User: The target is a response regulatory domain-containing protein from Pedobacter.

Target sequence: MKTKILIVDDDEMTLLIHREVLKGSEFSFGAKYFNAAKPALKFIEKNLSYELSFLILLDLEMPGMDGWQLLDHLQISPYKNNIYVVLVTASENEEDKKRAAEYEEVHGFITKPFVIDHFKMLKGIKKVIDSF

Starting nanobody, numbered sequentially along the chain: QVQLQESGGGLVQAGDSLRLSCAASGRTSSIDSMGWFRQAPGKEREFVAASSTGTFYADSVKGRFTISRNNAKNTVYLQMNSLKPEDTAVYYCVAETYGPDPEYGARANEAYWGQGTQVTVSS

In silico complex, binder last:
Amino acid sequence: MKTKILIVDDDEMTLLIHREVLKGSEFSFGAKYFNAAKPALKFIEKNLSYELSFLILLDLEMPGMDGWQLLDHLQISPYKNNIYVVLVTASENEEDKKRAAEYEEVHGFITKPFVIDHFKMLKGIKKVIDSF
Amino acid sequence: QVQLQESGGGLVQAGDSLRLSCAASGRTSSIDSMGWFRQAPGKEREFVAASSTGTFYADSVKGRFTISRNNAKNTVYLQMNSLKPEDTAVYYCVAETYGPDPEYGARANEAYWGQGTQVTVSS
């Protein structure tokens, strides 16, 4: 299964920091960095197939379409089984963790900062994708 | 555009060493990572090693493979020691740039790939 890495966060500095953490890793090559949820959704919808999986690092708090609204769109997709979301957010509240657990496409929840130690989680998800 | 040319593949026996090379040409000043992926028959292309500000290795090759880079020549090398039959694959060089993606108003790591070089390790 091919994997496409997307990073979605409205804060440009956060995108640069995430990119610097990912740079040179197996998760960086061909990755796309979106500063808004709508362009990311359009890209995903245009490129859905049985042969492509998405691994999405998604912030919850964004202006316009937020991360929850993006998850809702992805949840109803006929290709939802090819979508793997890791939430990467400043939110520390347990209500967000509980809500996130109700989304089948959510495979992880990371409280910022995103660091190299989180690669174990990303590698685990990639292993599941590759088993199909 | 960036063009990549691999060399150094071949047929060897288990326990042998090989050194792969990959030279980049074209718009090389924008390259900030170079590395190697491999694809065995019937499998997906998988990460092997990369060099950026540091070095990264797949768990299956740590301690056996060493990546190095000559930035003045825009060339990356993969020294492969203690080769195993499981290392048999086509090895692809990759180079990465970072910049605007005009299609979606996003930014992207753009990955450029070589044609691949065959490494075959017999038992």
């Amino acid at each position: 299964m091919k994997t496409k890495i997307l990073i979605v966060d409205d804060d440009e500095m956060t995108l640069l920091i995430h990119r610097e953490v990912l740079k040179g890793s197996e998760f960086s090559f061909g990755a796309k960095y979106f500063n808004a949820a709508k362009p990311a959704l359009k890209f995903i919808e245009k490129n859905l197939s049985y042969e492509l999986s998405f691994l999405i690092l998604l912030d919850l708090e964004m202006p316009g379409m937020d991360g929850w609204q993006l998850l809702d769109h992805l949840q109803i997709s006929p290709y939802k089984n090819n979508i793997y979301v890791v939430l990467v957010t400043a939110s520390e509240n347990e209500e967000d963790k509980k809500r996130a657990a109700e989304y089948e496409e959510v495979h992880g929840f990371i409280t910022k900062p995103f660091v190299i130690d989180h690669f174990k989680m990303l590698k685990g998800i990639k292993k599941v994708i590759d088993s199909f | 555009q960036v063009q990549l040319q691999e060399s150094g593949g071949g047929l060897v026996q288990a326990g042998d060493s090989l050194r792969l090379s990959c030279a980049a040409s074209g718009r090389t000043s924008s390259i900030d990572s170079m590395g190697w992926f491999r694809q065995a028959p019937g499998k997906e292309r998988e990460f092997v090693a990369a060099s950026s500000t540091g070095t990264f290795y797949a768990d299956s090759v740590k301690g056996r493979f060493t990546i190095s880079r000559n930035n003045a020549k825009n060339t990356v090398y993969l020294q492969m020691n203690s080769l195993k039959p499981e290392d048999t694959a086509v090895y692809y060089c990759v180079a990465e740039t970072y910049g605007p993606d005009p299609e979606y108003g996003a930014r992207a790591n753009e990955a450029y790939w070589g044609q691949g070089t065959q490494v075959t390790v017999s038992s």

Expert: All structures and binding effects here are model predictions, so experiments might show something different.

User: Would the Arg107Trp variant bind the target less well than the starting nanobody?

Expert: No, it is predicted to bind better, and it becomes the template. Both residues at this CDR3 position make a backbone-to-backbone hydrogen bond with Tyr33, in a strand of the target. That bond does not use the side chain, so the contacts leave the gain unexplained.

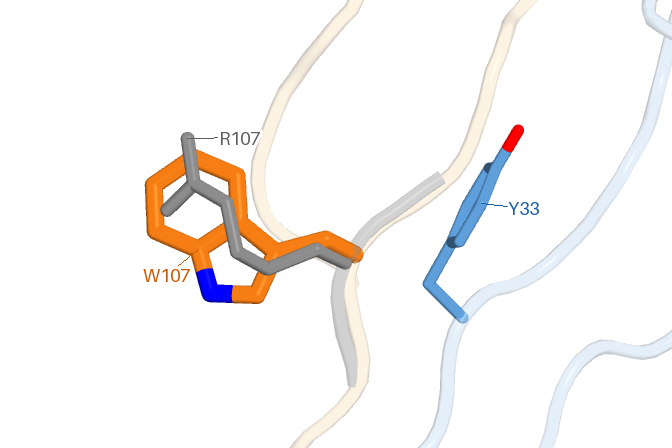
Arg107Trp is shown beside target Tyr33, with the old side chain gray, the new one orange and target residues blue. These views use one predicted model apiece and draw its polar contacts as dashes; the text counts only contacts that most of the models share.

User: True or false: Ala106Ser strengthens binding to the target.

Expert: False; predicted binding gets weaker, so the template keeps alanine. Both side chains at this CDR3 position rest against target Phe34. A polar hydroxyl may suit that aromatic surface less well than a methyl group.

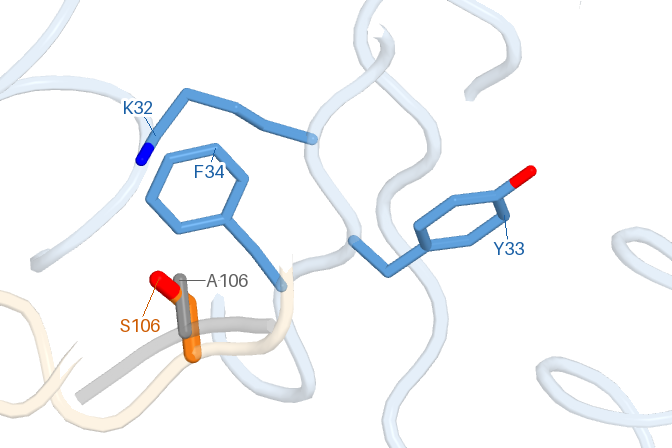
Ala106Ser is shown with target Lys32, Tyr33 and Phe34.

User: How would binding shift if the binder took on Ser33Asp, Phe56Tyr and Asp101Tyr?

Expert: It would likely weaken sharply, so the template stands. In CDR1, Ser33 only grazes the target, whereas aspartate hydrogen-bonds to the backbone of target Gly24 and meets Phe29. In CDR2, Tyr56 keeps phenylalanine's contact with target Gly24 but loses Ser25 and Phe119. In CDR3, Tyr101 trades a salt bridge with target Lys32 for packing against Lys32 and Phe43. Losing that charge pair may hurt, but no mutation is isolated.

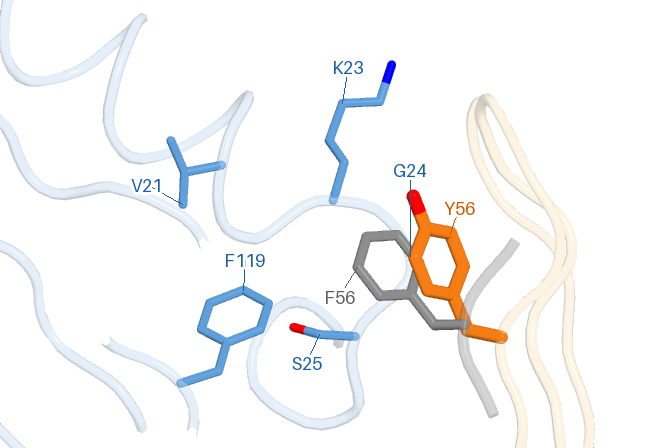
Phe56Tyr is shown with target Val21, Lys23, Gly24, Ser25 and Phe119.

User: True or false: Asp59Lys, Trp107Glu and Asn109Leu together would boost affinity.

Expert: False; computed affinity falls steeply, and the variant is dropped. No reliable bound structure emerges, so only the old contacts offer clues. Asp59 in CDR2 pairs with target Lys123, which a lysine could repel. Asn109 in CDR3 hydrogen-bonds to target Arg19 and the backbones of Ser28 and Ala31, and leucine's side chain cannot form such bonds. Glu107 also replaces the favored tryptophan. Any of these could contribute.

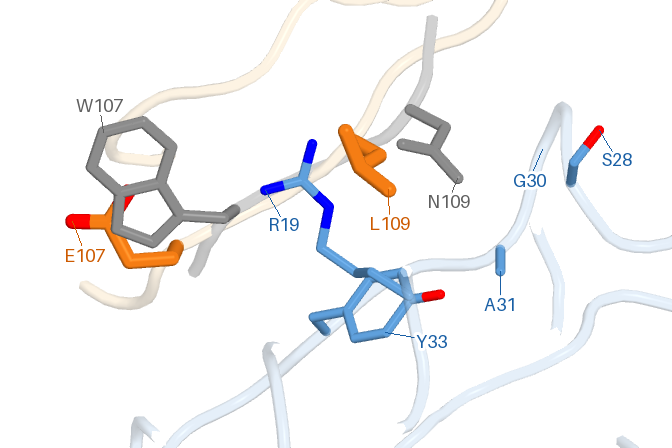
Asn109Leu and Trp107Glu are shown with target Arg19, Ser28, Gly30, Ala31 and Tyr33.

User: Does Glu96Tyr reduce the binder's affinity?

Expert: Yes, it is predicted to reduce it greatly, so the template is unchanged. Glu96 in CDR3 lies against target Ser28 and Phe29, hydrogen-bonding to the serine and to the phenylalanine's backbone. With tyrosine, the binder cannot be placed with confidence. A bulky ring probably fits poorly where a carboxylate meets this loop.

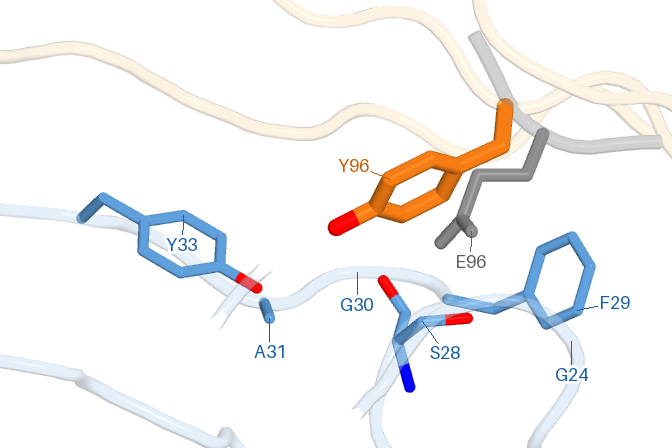
Glu96Tyr is shown with target Gly24, Ser28, Phe29, Gly30, Ala31 and Tyr33.

User: Would a variant with Ser52Gln, Tyr98Arg and Asp101Tyr bind less well than the template?

Expert: Yes, far less well in the prediction, and it is set aside. Its binding geometry is uncertain. In the template, Ser52 in CDR2 hydrogen-bonds to the backbone of target Lys23, while in CDR3 Tyr98 leans on target Arg19 and Tyr33, and Asp101 pairs with Lys32. Glutamine may be too long, arginine may repel Arg19, and tyrosine cannot make the salt bridge. Asp101Tyr has now appeared in two weak variants, though never alone.

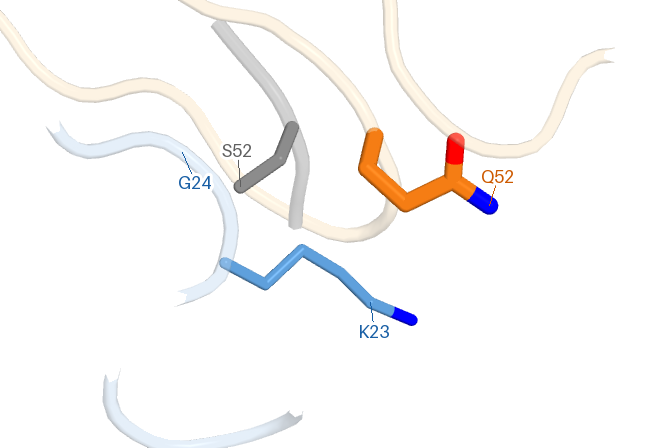
Ser52Gln is shown with target Lys23 and Gly24.

User: True or false: Ser33Thr, Gly54Arg and Ala108Ser together strengthen binding.

Expert: True, modelled binding improves, and all three enter the template. Thr33, with its extra methyl, settles against target Phe29, which serine only brushes. Gly54 in CDR2 has no lasting contact, but arginine reaches the backbone of target Glu20 with a hydrogen bond and lies against Ile116. In CDR3, Ser108 turns alanine's faint contact into a hydrogen bond with target Lys32. Each adds an interaction, so the credit stays with the group.

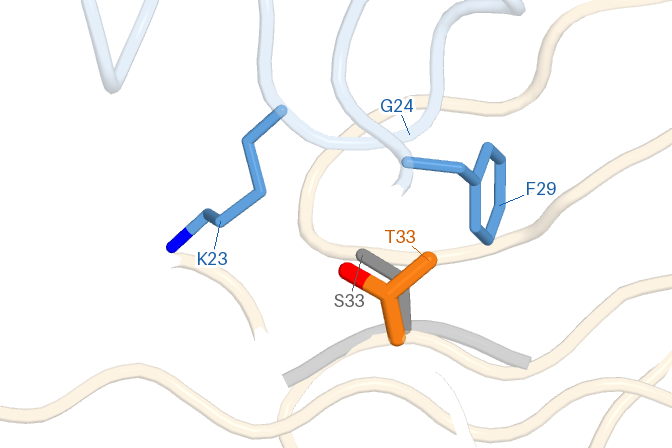
Ser33Thr is shown with target Lys23, Gly24 and Phe29.

User: How would binding shift with Phe56Thr, Glu96Asp and Tyr98Pro?

Expert: It would probably strengthen, making this the new template. Thr56 gives up phenylalanine's packing against target Gly24, Ser25, Ile116 and Phe119 for a hydrogen bond to the Gly24 backbone. The shorter Asp96 keeps the bond to target Ser28 and the contact with Phe29, but loses a bond to the Gly30 backbone. Pro98 lets go of target Arg19 and Tyr33.

Elsewhere, binder Thr33 gains a bond to the Gly24 backbone, and binder Asp32 loses its salt bridge with target Arg19. Smaller side chains may let the target's loop sit more snugly, though the contacts do not fully explain the gain.

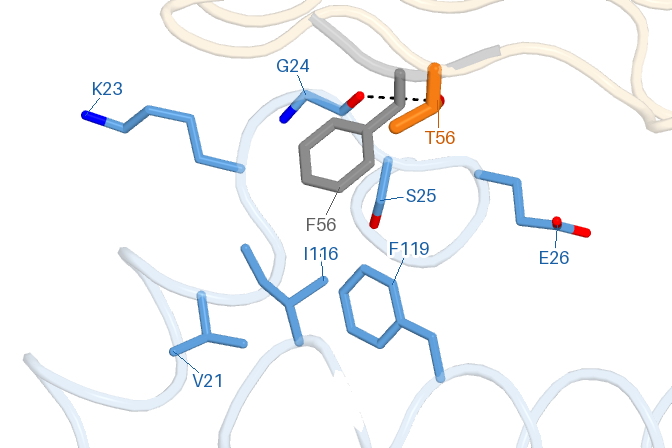
Phe56Thr is shown with target Val21, Lys23, Gly24, Ser25, Glu26, Ile116 and Phe119.

User: True or false: Ala50Tyr would boost the binder's affinity.

Expert: False; predicted affinity drops a long way, so alanine stays. Ala50 in CDR2 sits against target Ser25 and Phe29. Tyrosine keeps both contacts and adds packing and a backbone hydrogen bond at target Gly24. However, binder Thr33 loses its hold on Gly24, and binder Asp96 loses its bond to target Ser28. The large ring seems to make its contacts at its neighbors' expense.

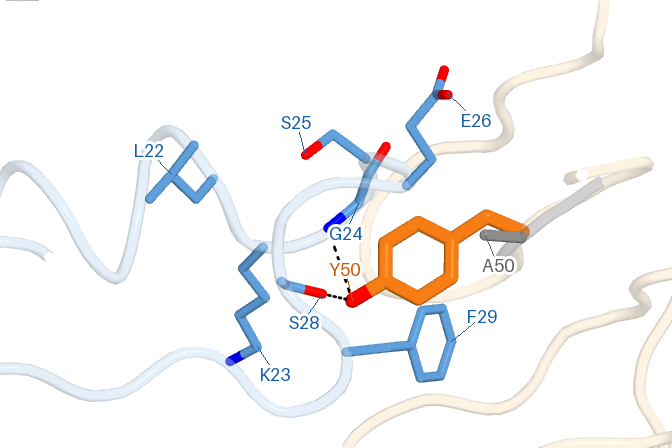
Ala50Tyr is shown with target Leu22 through Glu26, Ser28 and Phe29.

User: Do Arg54Phe, Ala95Ile and Asn109Asp reduce affinity?

Expert: Yes, a large reduction is expected, and none is kept. Phe54 still meets target Ile116 but cannot make the hydrogen bonds that arginine now forms with the backbones of Val21 and Lys23. Position 95 in CDR3 hardly reaches target Phe29 with either residue. Asp109 gains a salt bridge with target Arg19 but loses bonds to the Ser28 and Gly30 backbones. The new charge pair apparently cannot offset the combined losses.

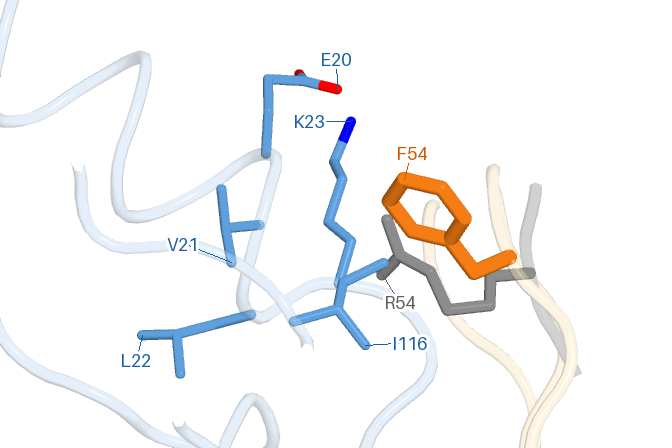
Arg54Phe is shown with target Glu20, Val21, Leu22, Lys23 and Ile116.

User: Would a variant with Gly35Ala, Ser51Phe and Ser108Thr bind less well?

Expert: Yes, it is predicted to bind less well, so the template holds. Ala35 in CDR1 makes fuller contact with target Phe29 than glycine does. In CDR2, Ser51 skims target Gly24, while phenylalanine finds no stable partner. Thr108 stays against target Lys32 but hydrogen-bonds to the Ala31 backbone instead. Binder Thr33 also loses its bond to Gly24. The added bulk may disturb the fit, but which mutation matters is unclear.

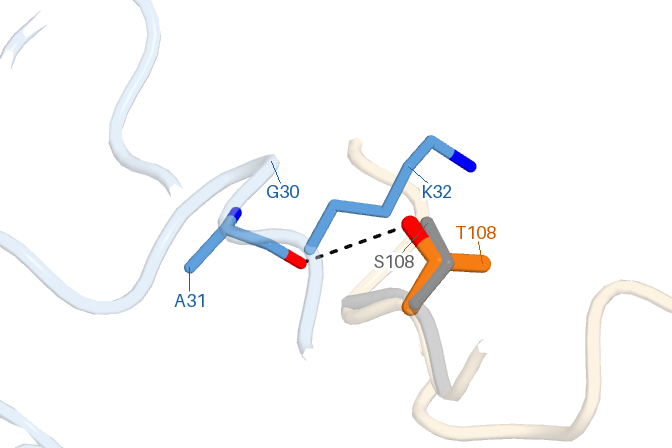
Ser108Thr is shown with target Gly30, Ala31 and Lys32.

User: True or false: Asn109Thr strengthens binding.

Expert: False; computed binding weakens, and asparagine stays. Threonine preserves the bonds to the backbones of target Ser28, Gly30 and Ala31, and even adds another to Ala31. Yet binder Ala106 and Ser108 lose their packing and hydrogen bond, respectively, with target Lys32. Threonine's branched shape may nudge this stretch of CDR3 out of place.

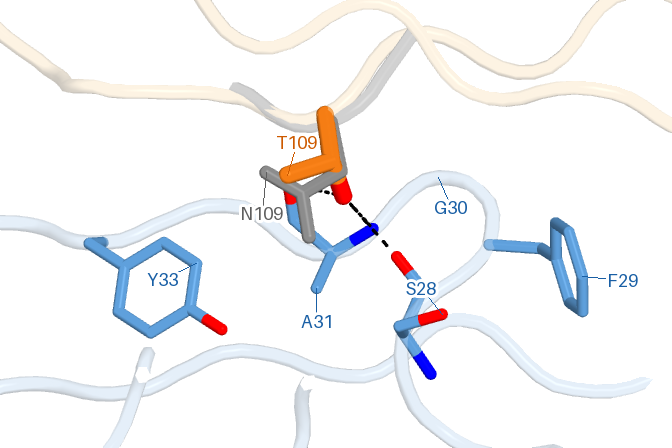
Asn109Thr is shown with target Ser28, Phe29, Gly30, Ala31 and Tyr33.

User: How would binding shift with Arg54Leu, Asp96Glu and Ala106Ser?

Expert: It would likely weaken a great deal, leaving the template as it is. Leu54 loses arginine's backbone bonds and its contact with target Ile116. Glu96 still engages target Ser28 and Phe29. Ser106 keeps target Phe34 but loses Lys32, and binder Thr33 slips off target Gly24. Ala106Ser is already unfavorable alone, and losing the arginine plausibly adds to the cost.

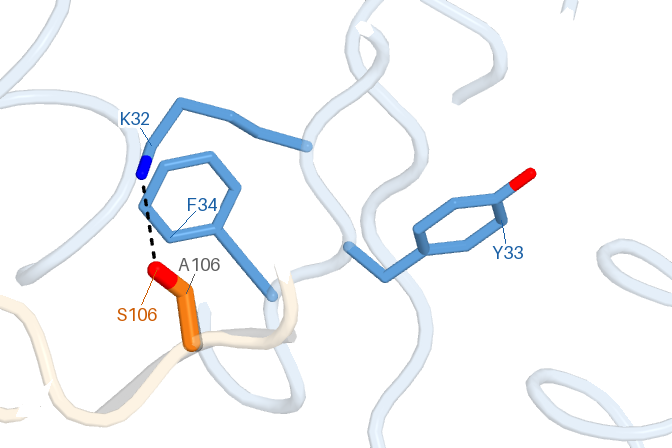
Ala106Ser is shown with target Lys32, Tyr33 and Phe34.

User: True or false: Ser51Gln would boost affinity.

Expert: False; predicted affinity stays about level, and the template keeps serine. Both residues only graze target Gly24, so the longer polar side chain seems to have little to gain or disrupt.

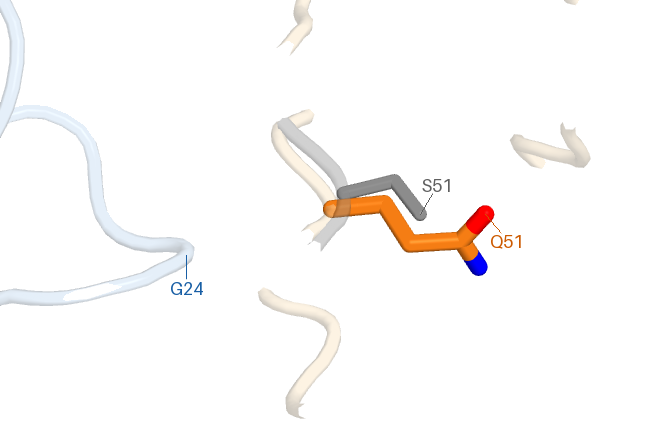
Ser51Gln is shown with target Gly24.

User: Do Thr53Leu, Arg54Leu and Trp107Asp reduce affinity?

Expert: Yes, modelled affinity is much lower, and they are not adopted. In CDR2, Leu53 loses threonine's faint contact with target Glu20 and Lys23. Leu54 touches target Ile116 but lacks arginine's backbone bonds. Asp107 keeps the backbone bond with target Tyr33 but loses the packing against Arg19 and Tyr33 that tryptophan shows in this template. That packing may be why tryptophan is favored, although the losses here cannot be separated.

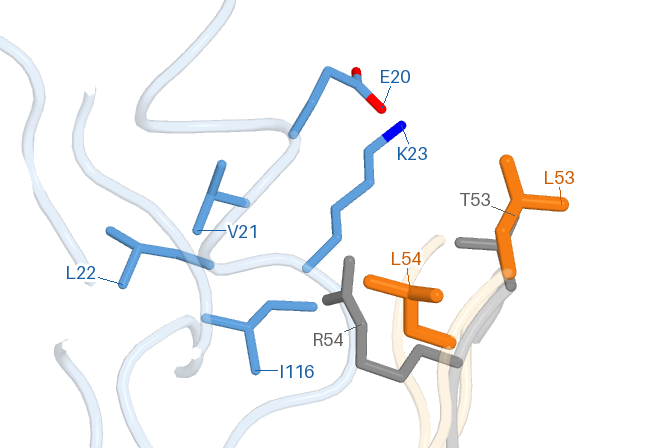
Arg54Leu and Thr53Leu are shown with target Glu20, Val21, Leu22, Lys23 and Ile116.

User: Which design comes out best overall?

Expert: It is the template carrying Ser33Thr, Gly54Arg, Phe56Thr, Glu96Asp, Tyr98Pro, Arg107Trp and Ala108Ser. It is predicted to bind far better than the starting nanobody, with a confidently modelled interface.

Final sequence: QVQLQESGGGLVQAGDSLRLSCAASGRTSSIDTMGWFRQAPGKEREFVAASSTRTTYADSVKGRFTISRNNAKNTVYLQMNSLKPEDTAVYYCVADTPGPDPEYGAWSNEAYWGQGTQVTVSS

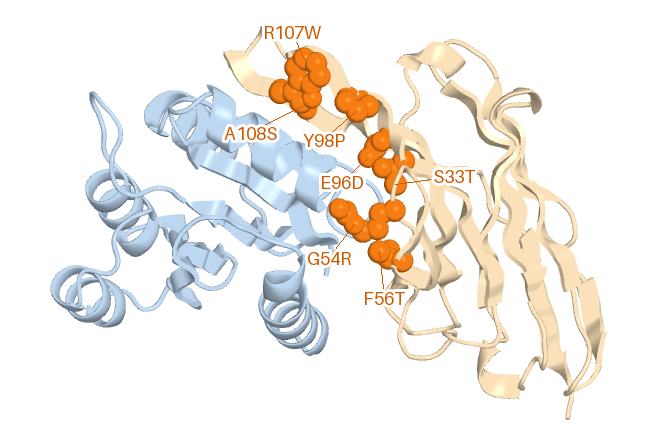
The whole final complex is shown with the target pale blue, the binder pale orange and side chains that differ from the start as orange spheres.

User: What does this target want from a binder?

Expert: The predictions favor a close fit around the target's loop from Lys23 to Phe29. Binder Thr33, Phe37, Ala50, Val94, Asp96 and Ala111 surround target Phe29. Small polar side chains supply hydrogen bonds: Thr33 and Thr56 to the Gly24 backbone, and Asp96 to Ser28. Position 54 appears to suit a long hydrogen-bond donor such as arginine, which reaches the backbones of target Val21 and Lys23.

Along the target's strand from Gly30 to Phe34, they favor CDR3 backbone pairing through Trp107 and Asn109, with a small nonpolar Ala106 and a hydroxyl at 108. Binder Asp32, Asp101 and Glu103 pair with target Lys23, Lys32 and Lys46, and binder Tyr104 covers target Phe34, Lys42 and Phe43.

Single mutations argue against tyrosine at binder positions 50 and 96, serine at 106 and threonine at 109. Hydrophobic replacements for Arg54, tyrosine at 101 and acids at 107 also fare poorly, though only in combinations. Above all, the predictions disfavor a new contact that costs neighboring residues their hydrogen bonds.